The target is the nitrous oxide reductase accessory protein NosL from Deinococci.

Target sequence: MQRRTIIKGLLALPLGFGLLQPALAAARPLRVGVDACPYCNMTILDARYAAQMVTTTGKVYQYDDVGCLLDHLLGYGGPQATPKELYVADFATSERREARFIPTQEAHFLFNERIRTPMGVGLLAFSSSTALEAYLKERPQHAGEKLRWNELLARGRKQAWVPGYGR

Starting binder sequence: QDEEAFRRFSRELQLLLYENAGEPDAMAQHEAIVRRYRERFRRSSLRRKFLYVRRNFRRQIRAALQ

Computed backbone of the complex, before any changes:
């Protein structure tokens, strides 16, 4: 009598409450070779340069170049969208077929037009300034501007990041 | 439809750049791809994007041949 009641009640309640943590915000999977950028209309073939927007309605947009996300946000083209979450692939830890996304506000950006990116923008994102500097140690010819997300937005307001798509 | 054709066009250029840019005929291959799609996009709403992608990949392929 006591053993049946205790086991039944205790097992049901503790497990249910322990699993009710709020969901953490996280980037959505990128399907390399399948997903296409809504700004440039290209299929995404290299996830190391990718970016992502999750909208307030849960729509997910994938981008083949950080410049495409910037220009779409800034209204140079693409479908109307209200952003909720923004991500960029960490170049140091992402692979061609698998992005490791980080929030845009946490990213450290390297800008140099000599860096080859899918749309020719020349932006790389890193999860830390240390990772960015390690990249430059291996690739000193790519020395350039070190920027944060809001600085990229400010520049994009003056001129589109993907030349020839915007004004 | 034009959007599907544009994704095929861009994929052909992406694969050329990533897999074959060092080949001696890479620029001829770029020109052949562009020629196959030029008429489809002449009056398309995607014409500006077509012209940019053509120019961007030509530049990157030339840089890879150096």
């Amino acid at each position: 009598m006591q053993r049946r009641t205790i086991i039944k009640g205790l097992l049901a309640l503790p497990l249910g409450f322990g699993l009710l943590q709020p969901a953490l915000a996280a980037a959505r999977p990128l399907r390399v070779g399948v997903d296409a950028c809504p700004y440039c209309n290209m299929t995404i073939l290299d996830a190391r340069y990718a970016a992502q927007m999750v909208t307030t309605t849960g729509k997910v947009y994938q981008y083949d170049d950080v410049g495409c996300l910037l220009d779409h946000l800034l209204g140079y083209g693409g479908p109307q969208a209200t952003p909720k979450e923004l991500y960029v692939a960490d170049f140091a830890t992402s692979e061609r077929r698998e992005a490791r996304f980080i929030p845009t506000q946490e990213a450290h950006f390297l800008f140099n037009e000599r860096i080859r990116t899918p749309m020719g923008v020349g932006l790389l994102a890193f999860s830390s300034s240390t990772a960015l500097e390690a990249y430059l140690k291996e690739r000193p010819q790519h020395a350039g501007e070190k920027l944060r997300w809001n600085e990229l937005l400010a520049r994009g307001r003056k001129q589109a990041w993907v030349p020839g798509y915007g004004r | 439809q034009d959007e599907e054709a544009f994704r095929r066009f861009s994929r052909e250029l992406q694969l050329l750049l990533y897999e074959n840019a060092g080949e001696p005929d890479a620029m001829a291959q770029h020109e052949a791809i562009v020629r196959r799609y030029r008429e489809r996009f002449r009056r398309s709403s995607l014409r500006r994007k077509f012209l940019y992608v053509r120019r961007n990949f030509r530049r990157q392929i030339r840089a890879a041949l150096q």

All structures and binding outcomes here are computational predictions, and none has been measured.

The first candidate is E3L, in helix 1 of the binder, where the glutamate only grazes target N41. The edit is predicted to be helpful. L3 packs against N41, probably because a leucine can settle on a neighbor without the cost of stripping water from a charge. E3L enters the baseline, the best design so far.

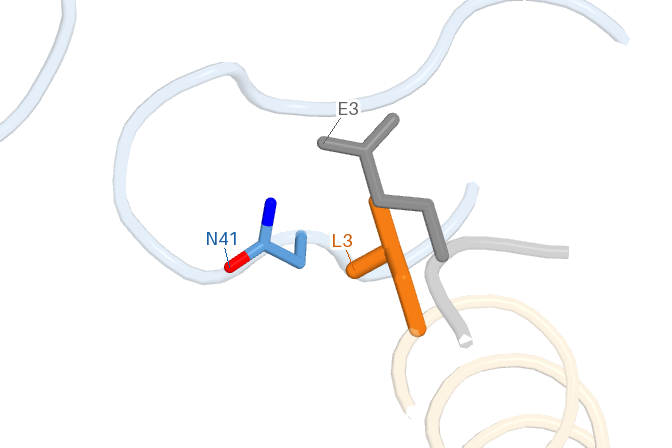
E3L beside target N41, with the old side chain in gray, the new one in orange and target residues in blue. In every panel, a dashed line is a polar contact in that particular model; only those that persist from model to model count as bonds in the text.

Y52F edits a helix 3 tyrosine that hydrogen-bonds to the backbone of target M119 and packs on target M119, V162, P163 and Y165. It is expected to reduce affinity. F52 keeps the packing but loses the hydrogen bond, which suggests that the hydroxyl matters, although helix 1 contacts also shift around target L45 and D46. Y52 stays.

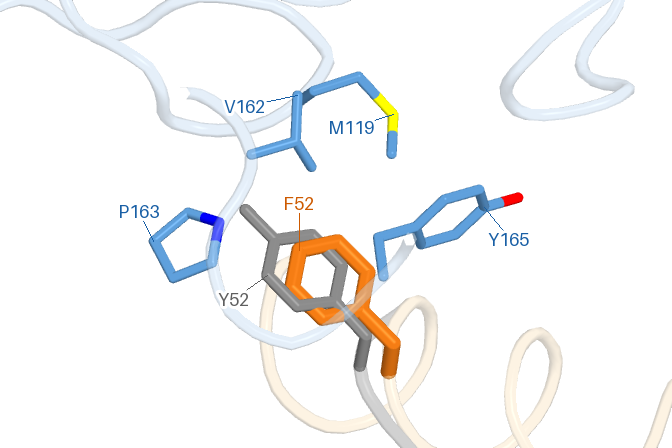
Y52F with target M119, V162, P163 and Y165.

Y52F/Q66A pairs the same edit with one at the binder's C-terminus, where Q66 has no lasting contact with the target. The pair is predicted to be harmful. A66 makes no steady contact either, while F52 lacks the hydrogen bond and also leaves target P163. The missing hydroxyl is again the likely cause, and neither edit is kept.

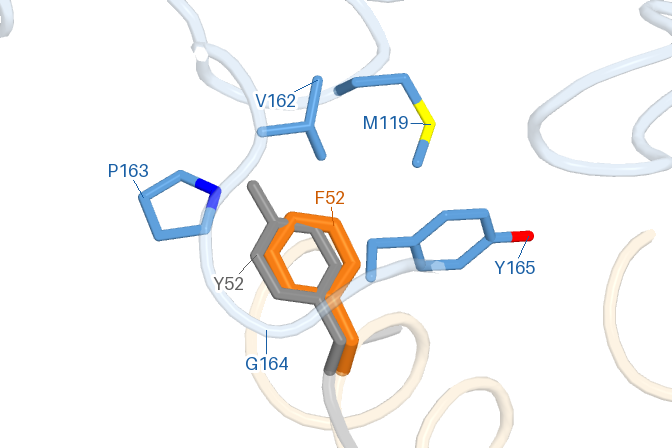
Y52F with target M119 and V162 through Y165.

R7L/Y18I/K49G/Y52A spans helices 1 and 3. On the target, R7 brushes N41, Y18 packs on L45 and R96, K49 bonds to the Y39 backbone and packs on Y165, and Y52 holds the patch around M119. This candidate is expected to reduce affinity sharply, and the baseline stands. No reliable pose emerges. Glycine and alanine plausibly strip too much from the helix 3 face, but the blame cannot be assigned to one edit.

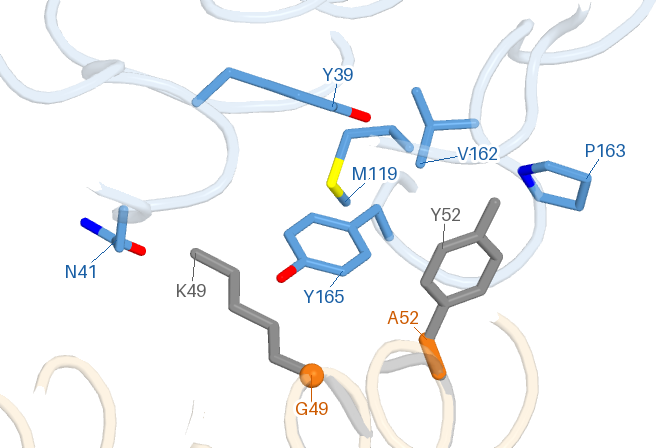
Y52A and K49G laid onto the earlier design's pose, with target Y39, N41, M119, V162, P163 and Y165.

In F57E, the edited residue is a helix 3 phenylalanine packed on target M42. The prediction is that this is very harmful. E57 hardly reaches M42, and a carboxylate is probably a poor replacement for a ring against the nonpolar methionine. The edit is dropped.

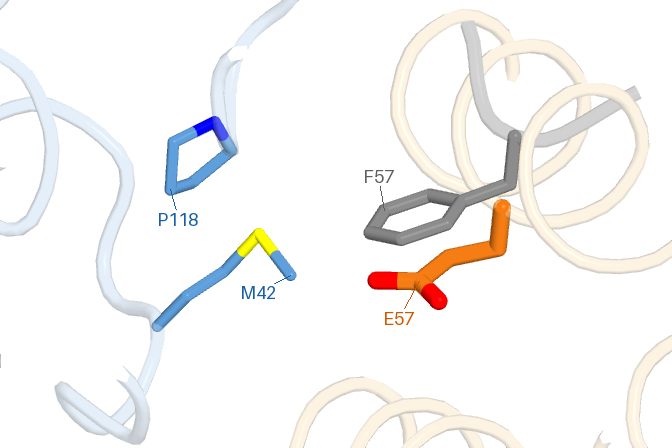
F57E with target M42 and P118.

L17E alters a helix 1 leucine that lightly touches target R116. Affinity is expected to fall, so L17 remains. E17 finds no steady partner despite the nearby positive charge, while binder R7 gains packing on target N41. These contacts do little to explain the loss.

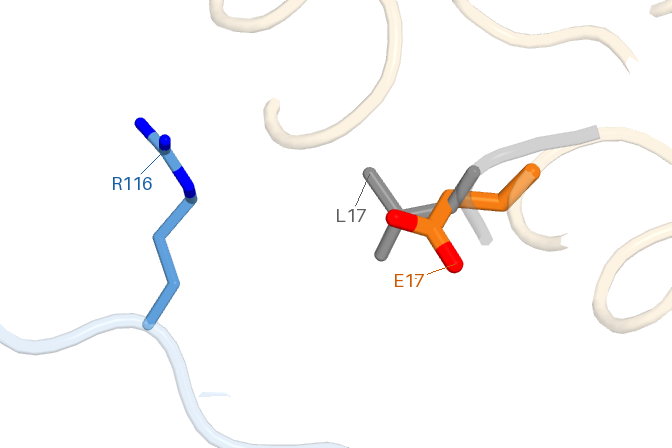
L17E near target R116.

R59Y replaces a helix 3 arginine in glancing contact with target E113 and G120. It is predicted to be harmful and is set aside. Y59 has no persistent target contact. The arginine may offer a loose attraction to E113 that a neutral ring cannot.

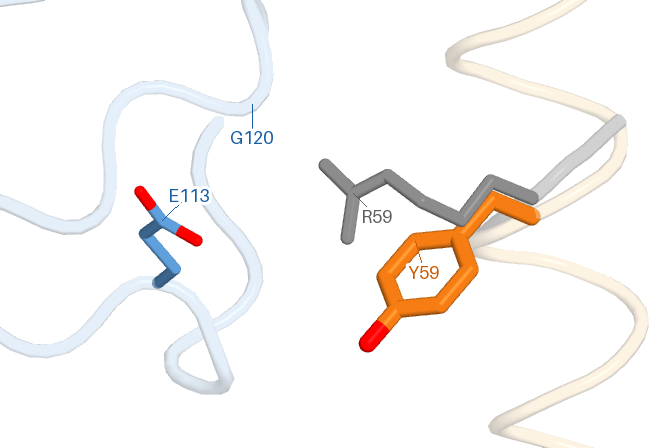
R59Y near target E113 and G120.

K49E/F57Y changes two helix 3 residues: the lysine that bonds to the target Y39 backbone and packs on target Y165, and the phenylalanine on target M42. Together they are expected to enhance affinity. E49 keeps the packing but loses its hydrogen bond, while Y57 stays on M42 and adds a bond to the target P118 backbone. That new bond is a plausible source of the gain, though neither edit is tested alone. Both join the baseline.

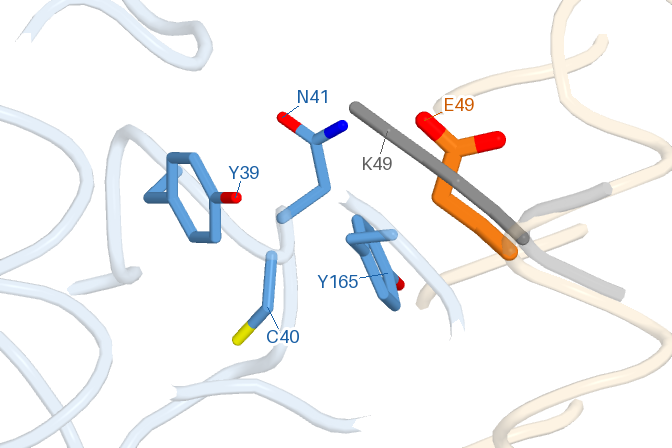
K49E with target Y39, C40, N41 and Y165.

Next is L3V/F6M/S10P/V53I. In helix 1, L3 packs on target N41, F6 on target N41 and M42, and S10 on M42, which V53 grazes from helix 3. The combination is predicted to be severely harmful and is discarded. The complex cannot be modelled with confidence. Proline is a natural suspect because it breaks a helix's backbone hydrogen bonding, but the other edits may contribute.

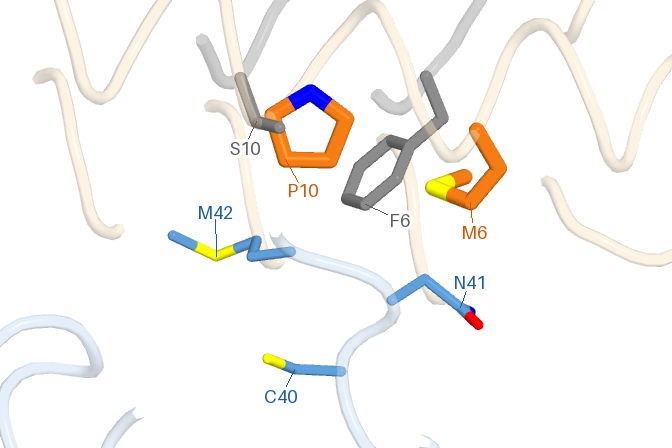
F6M and S10P with target C40, N41 and M42.

L3D/L17F/L46F/Y57E edits L3 on target N41, L17 at the edge of target R116, the loop residue L46 that skims N41, and Y57 on target M42 and P118. Expected affinity drops steeply, leaving the baseline unchanged. F17 and F46 pack on R116 and N41 respectively, and binder Y18 gains packing and a hydrogen bond with target D46. However, D3 leaves the target, E57 merely brushes P118, and binder Q14 loses its bond to the target T43 backbone. The damage fits the earlier preference for uncharged residues at binder positions 3 and 57.

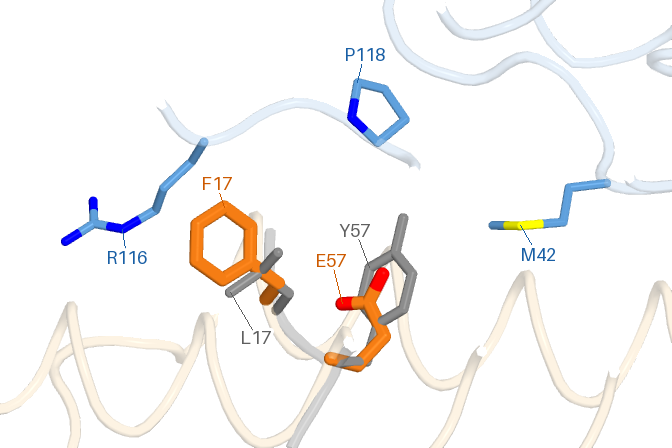
Y57E and L17F with target M42, R116 and P118.

R48S shortens a helix 3 arginine that hydrogen-bonds to the backbone of target Y165. The edit is predicted to be harmless, with no clear gain, so R48 is retained. S48 only grazes target G164. The lost bond apparently adds little, perhaps because a long, flexible side chain pays a price for being held still.

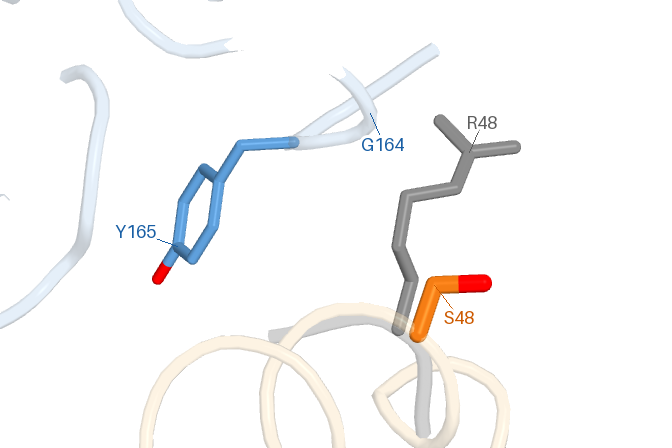
R48S with target G164 and Y165.

L3H/Q14L changes L3, on target N41, and the helix 1 glutamine that packs on target M42 and L45 and bonds to the target T43 backbone. A large reduction in affinity is expected, and the candidate is dropped. H3 scarcely touches N41, and L14 packs on L45 and target P118 without the M42 contact or the hydrogen bond. Binder Q60 also loses packing on target R116. Gains elsewhere, including a salt bridge from binder E19 to target R96, evidently do not compensate.

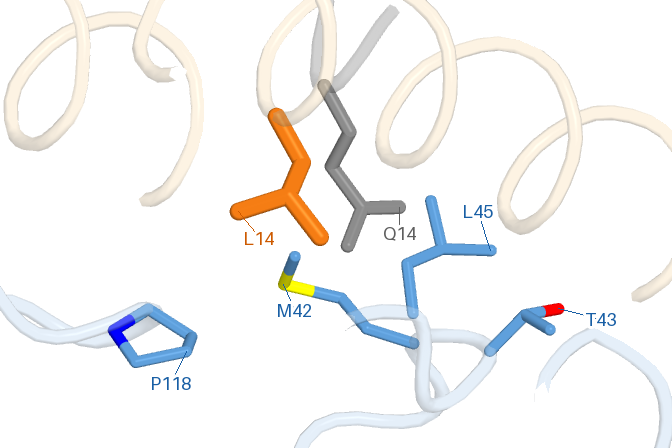
Q14L with target M42, T43, L45 and P118.

L17E is now tried on the baseline carrying E49 and Y57, where L17 still just touches target R116. Here it is predicted to be very harmful, and L17 again stays. E17 does form a salt bridge with R116, so the contacts do not account for the result. Leucine may support the binder's own fold, or the charge pair may not repay the water it displaces.

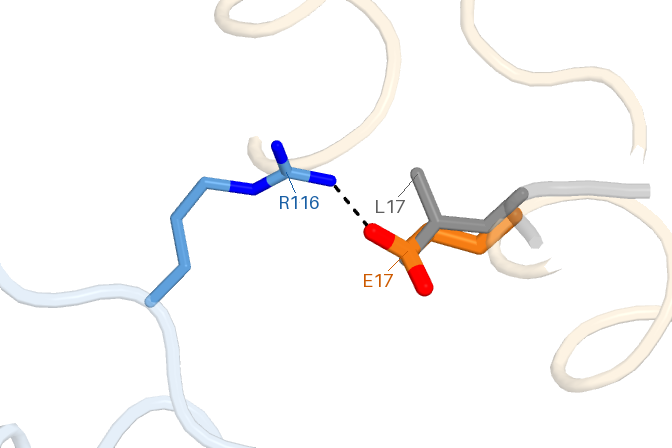
L17E with target R116.

R11V edits a helix 1 arginine that lies against target L45. This is expected to enhance affinity. V11 packs on both L45 and target T43, and new packing appears between binder R7, Y18 and Y57 and target A36, D46 and P118, respectively. A compact nonpolar side chain probably suits this leucine and threonine surface and lets the binder seat more closely. R11V is carried forward.

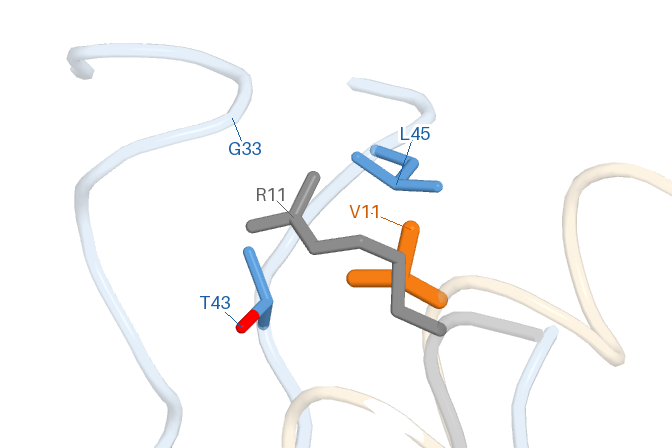
R11V with target G33, T43 and L45.

Q14L on its own replaces the glutamine that packs on target M42 and L45 and bonds to the target T43 backbone. It is predicted to be strongly harmful, so Q14 is kept. L14 retains only L45, and binder Y57 loses its packing on target P118, although binder Y18 gains a bond to target D46. The glutamine amide likely anchors helix 1 to a backbone group that leucine cannot satisfy. This edit alone could explain the L3H/Q14L result.

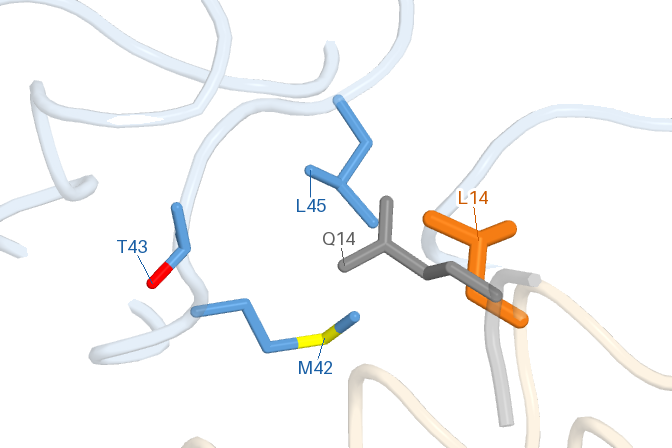
Q14L with target M42, T43 and L45.

F6H swaps the helix 1 ring that packs on target N41 and M42. The model expects it to reduce affinity. H6 keeps N41 but loses M42, presumably because the smaller, more polar ring covers a methionine less well. F6 remains.

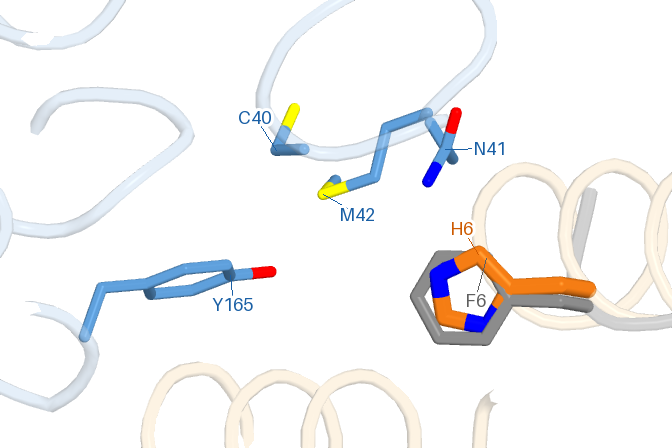
F6H with target C40, N41, M42 and Y165.

R7Q/M27L/E49K/L65Q spans all three helices. R7 packs on target A36 and bonds to the target N41 backbone, E49 packs on target Y165, and M27 and L65 have no steady target contact. The set is predicted to be helpful and becomes the baseline. Q7 only brushes target A36, N41 and T43, and L27 and Q65 stay off the interface. The restored K49 keeps Y165 and hydrogen-bonds to N41 and the target Y39 backbone. Its ability to donate these bonds, which glutamate lacks, may explain the gain, but no candidate isolates it.

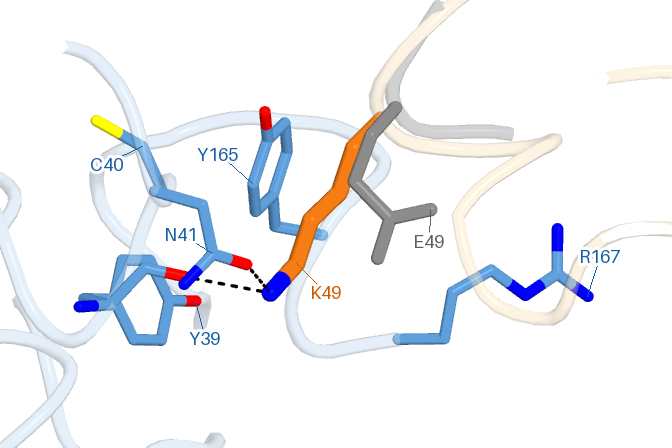
E49K with target Y39, C40, N41, Y165 and R167.

This baseline is the best design overall. It carries E3L/R7Q/R11V/M27L/F57Y/L65Q, has a confidently modelled interface, and is expected to bind far better than the start.

Final binder sequence: QDLEAFQRFSVELQLLLYENAGEPDALAQHEAIVRRYRERFRRSSLRRKFLYVRRNYRRQIRAAQQ

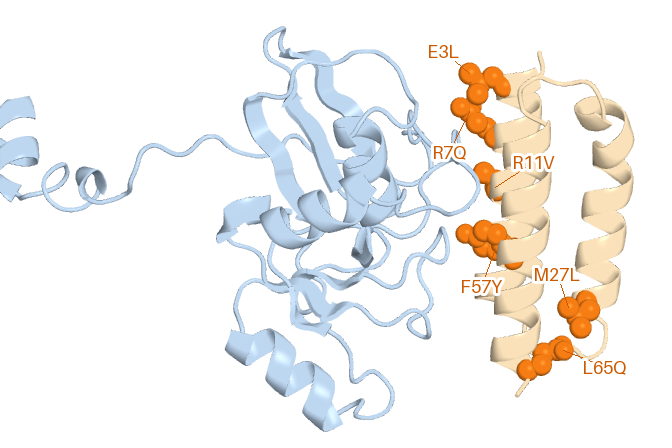
The final complex, with the target in pale blue, the binder in pale orange and side chains that differ from the start as orange spheres.

Against NosL, the predictions favor helices that cover nonpolar patches on the target's loops while hydrogen-bonding to their backbone. In binder helix 1, that means leucine at 3 on target N41, a nonpolar ring at 6 near target N41 and M42, a compact nonpolar residue at 11 on target T43 and L45, and glutamine at 14 for the T43 backbone. In helix 3, they favor tyrosine at 52 for target M119 and its surroundings. With less certainty, they also favor tyrosine at 57 for target M42 and P118, and lysine at 49 for target Y39 and N41. Binder N56, Q60 and A63 bond to the target's R116 to P118 stretch but are untested, while position 48 tolerates serine.

The predictions disfavor removing the hydrogen-bonding groups at binder positions 14 and 52, placing glutamate at 17 or 57, histidine at 6 or tyrosine at 59, and probably putting proline within helix 1. An added contact, even a salt bridge, does not by itself raise predicted affinity.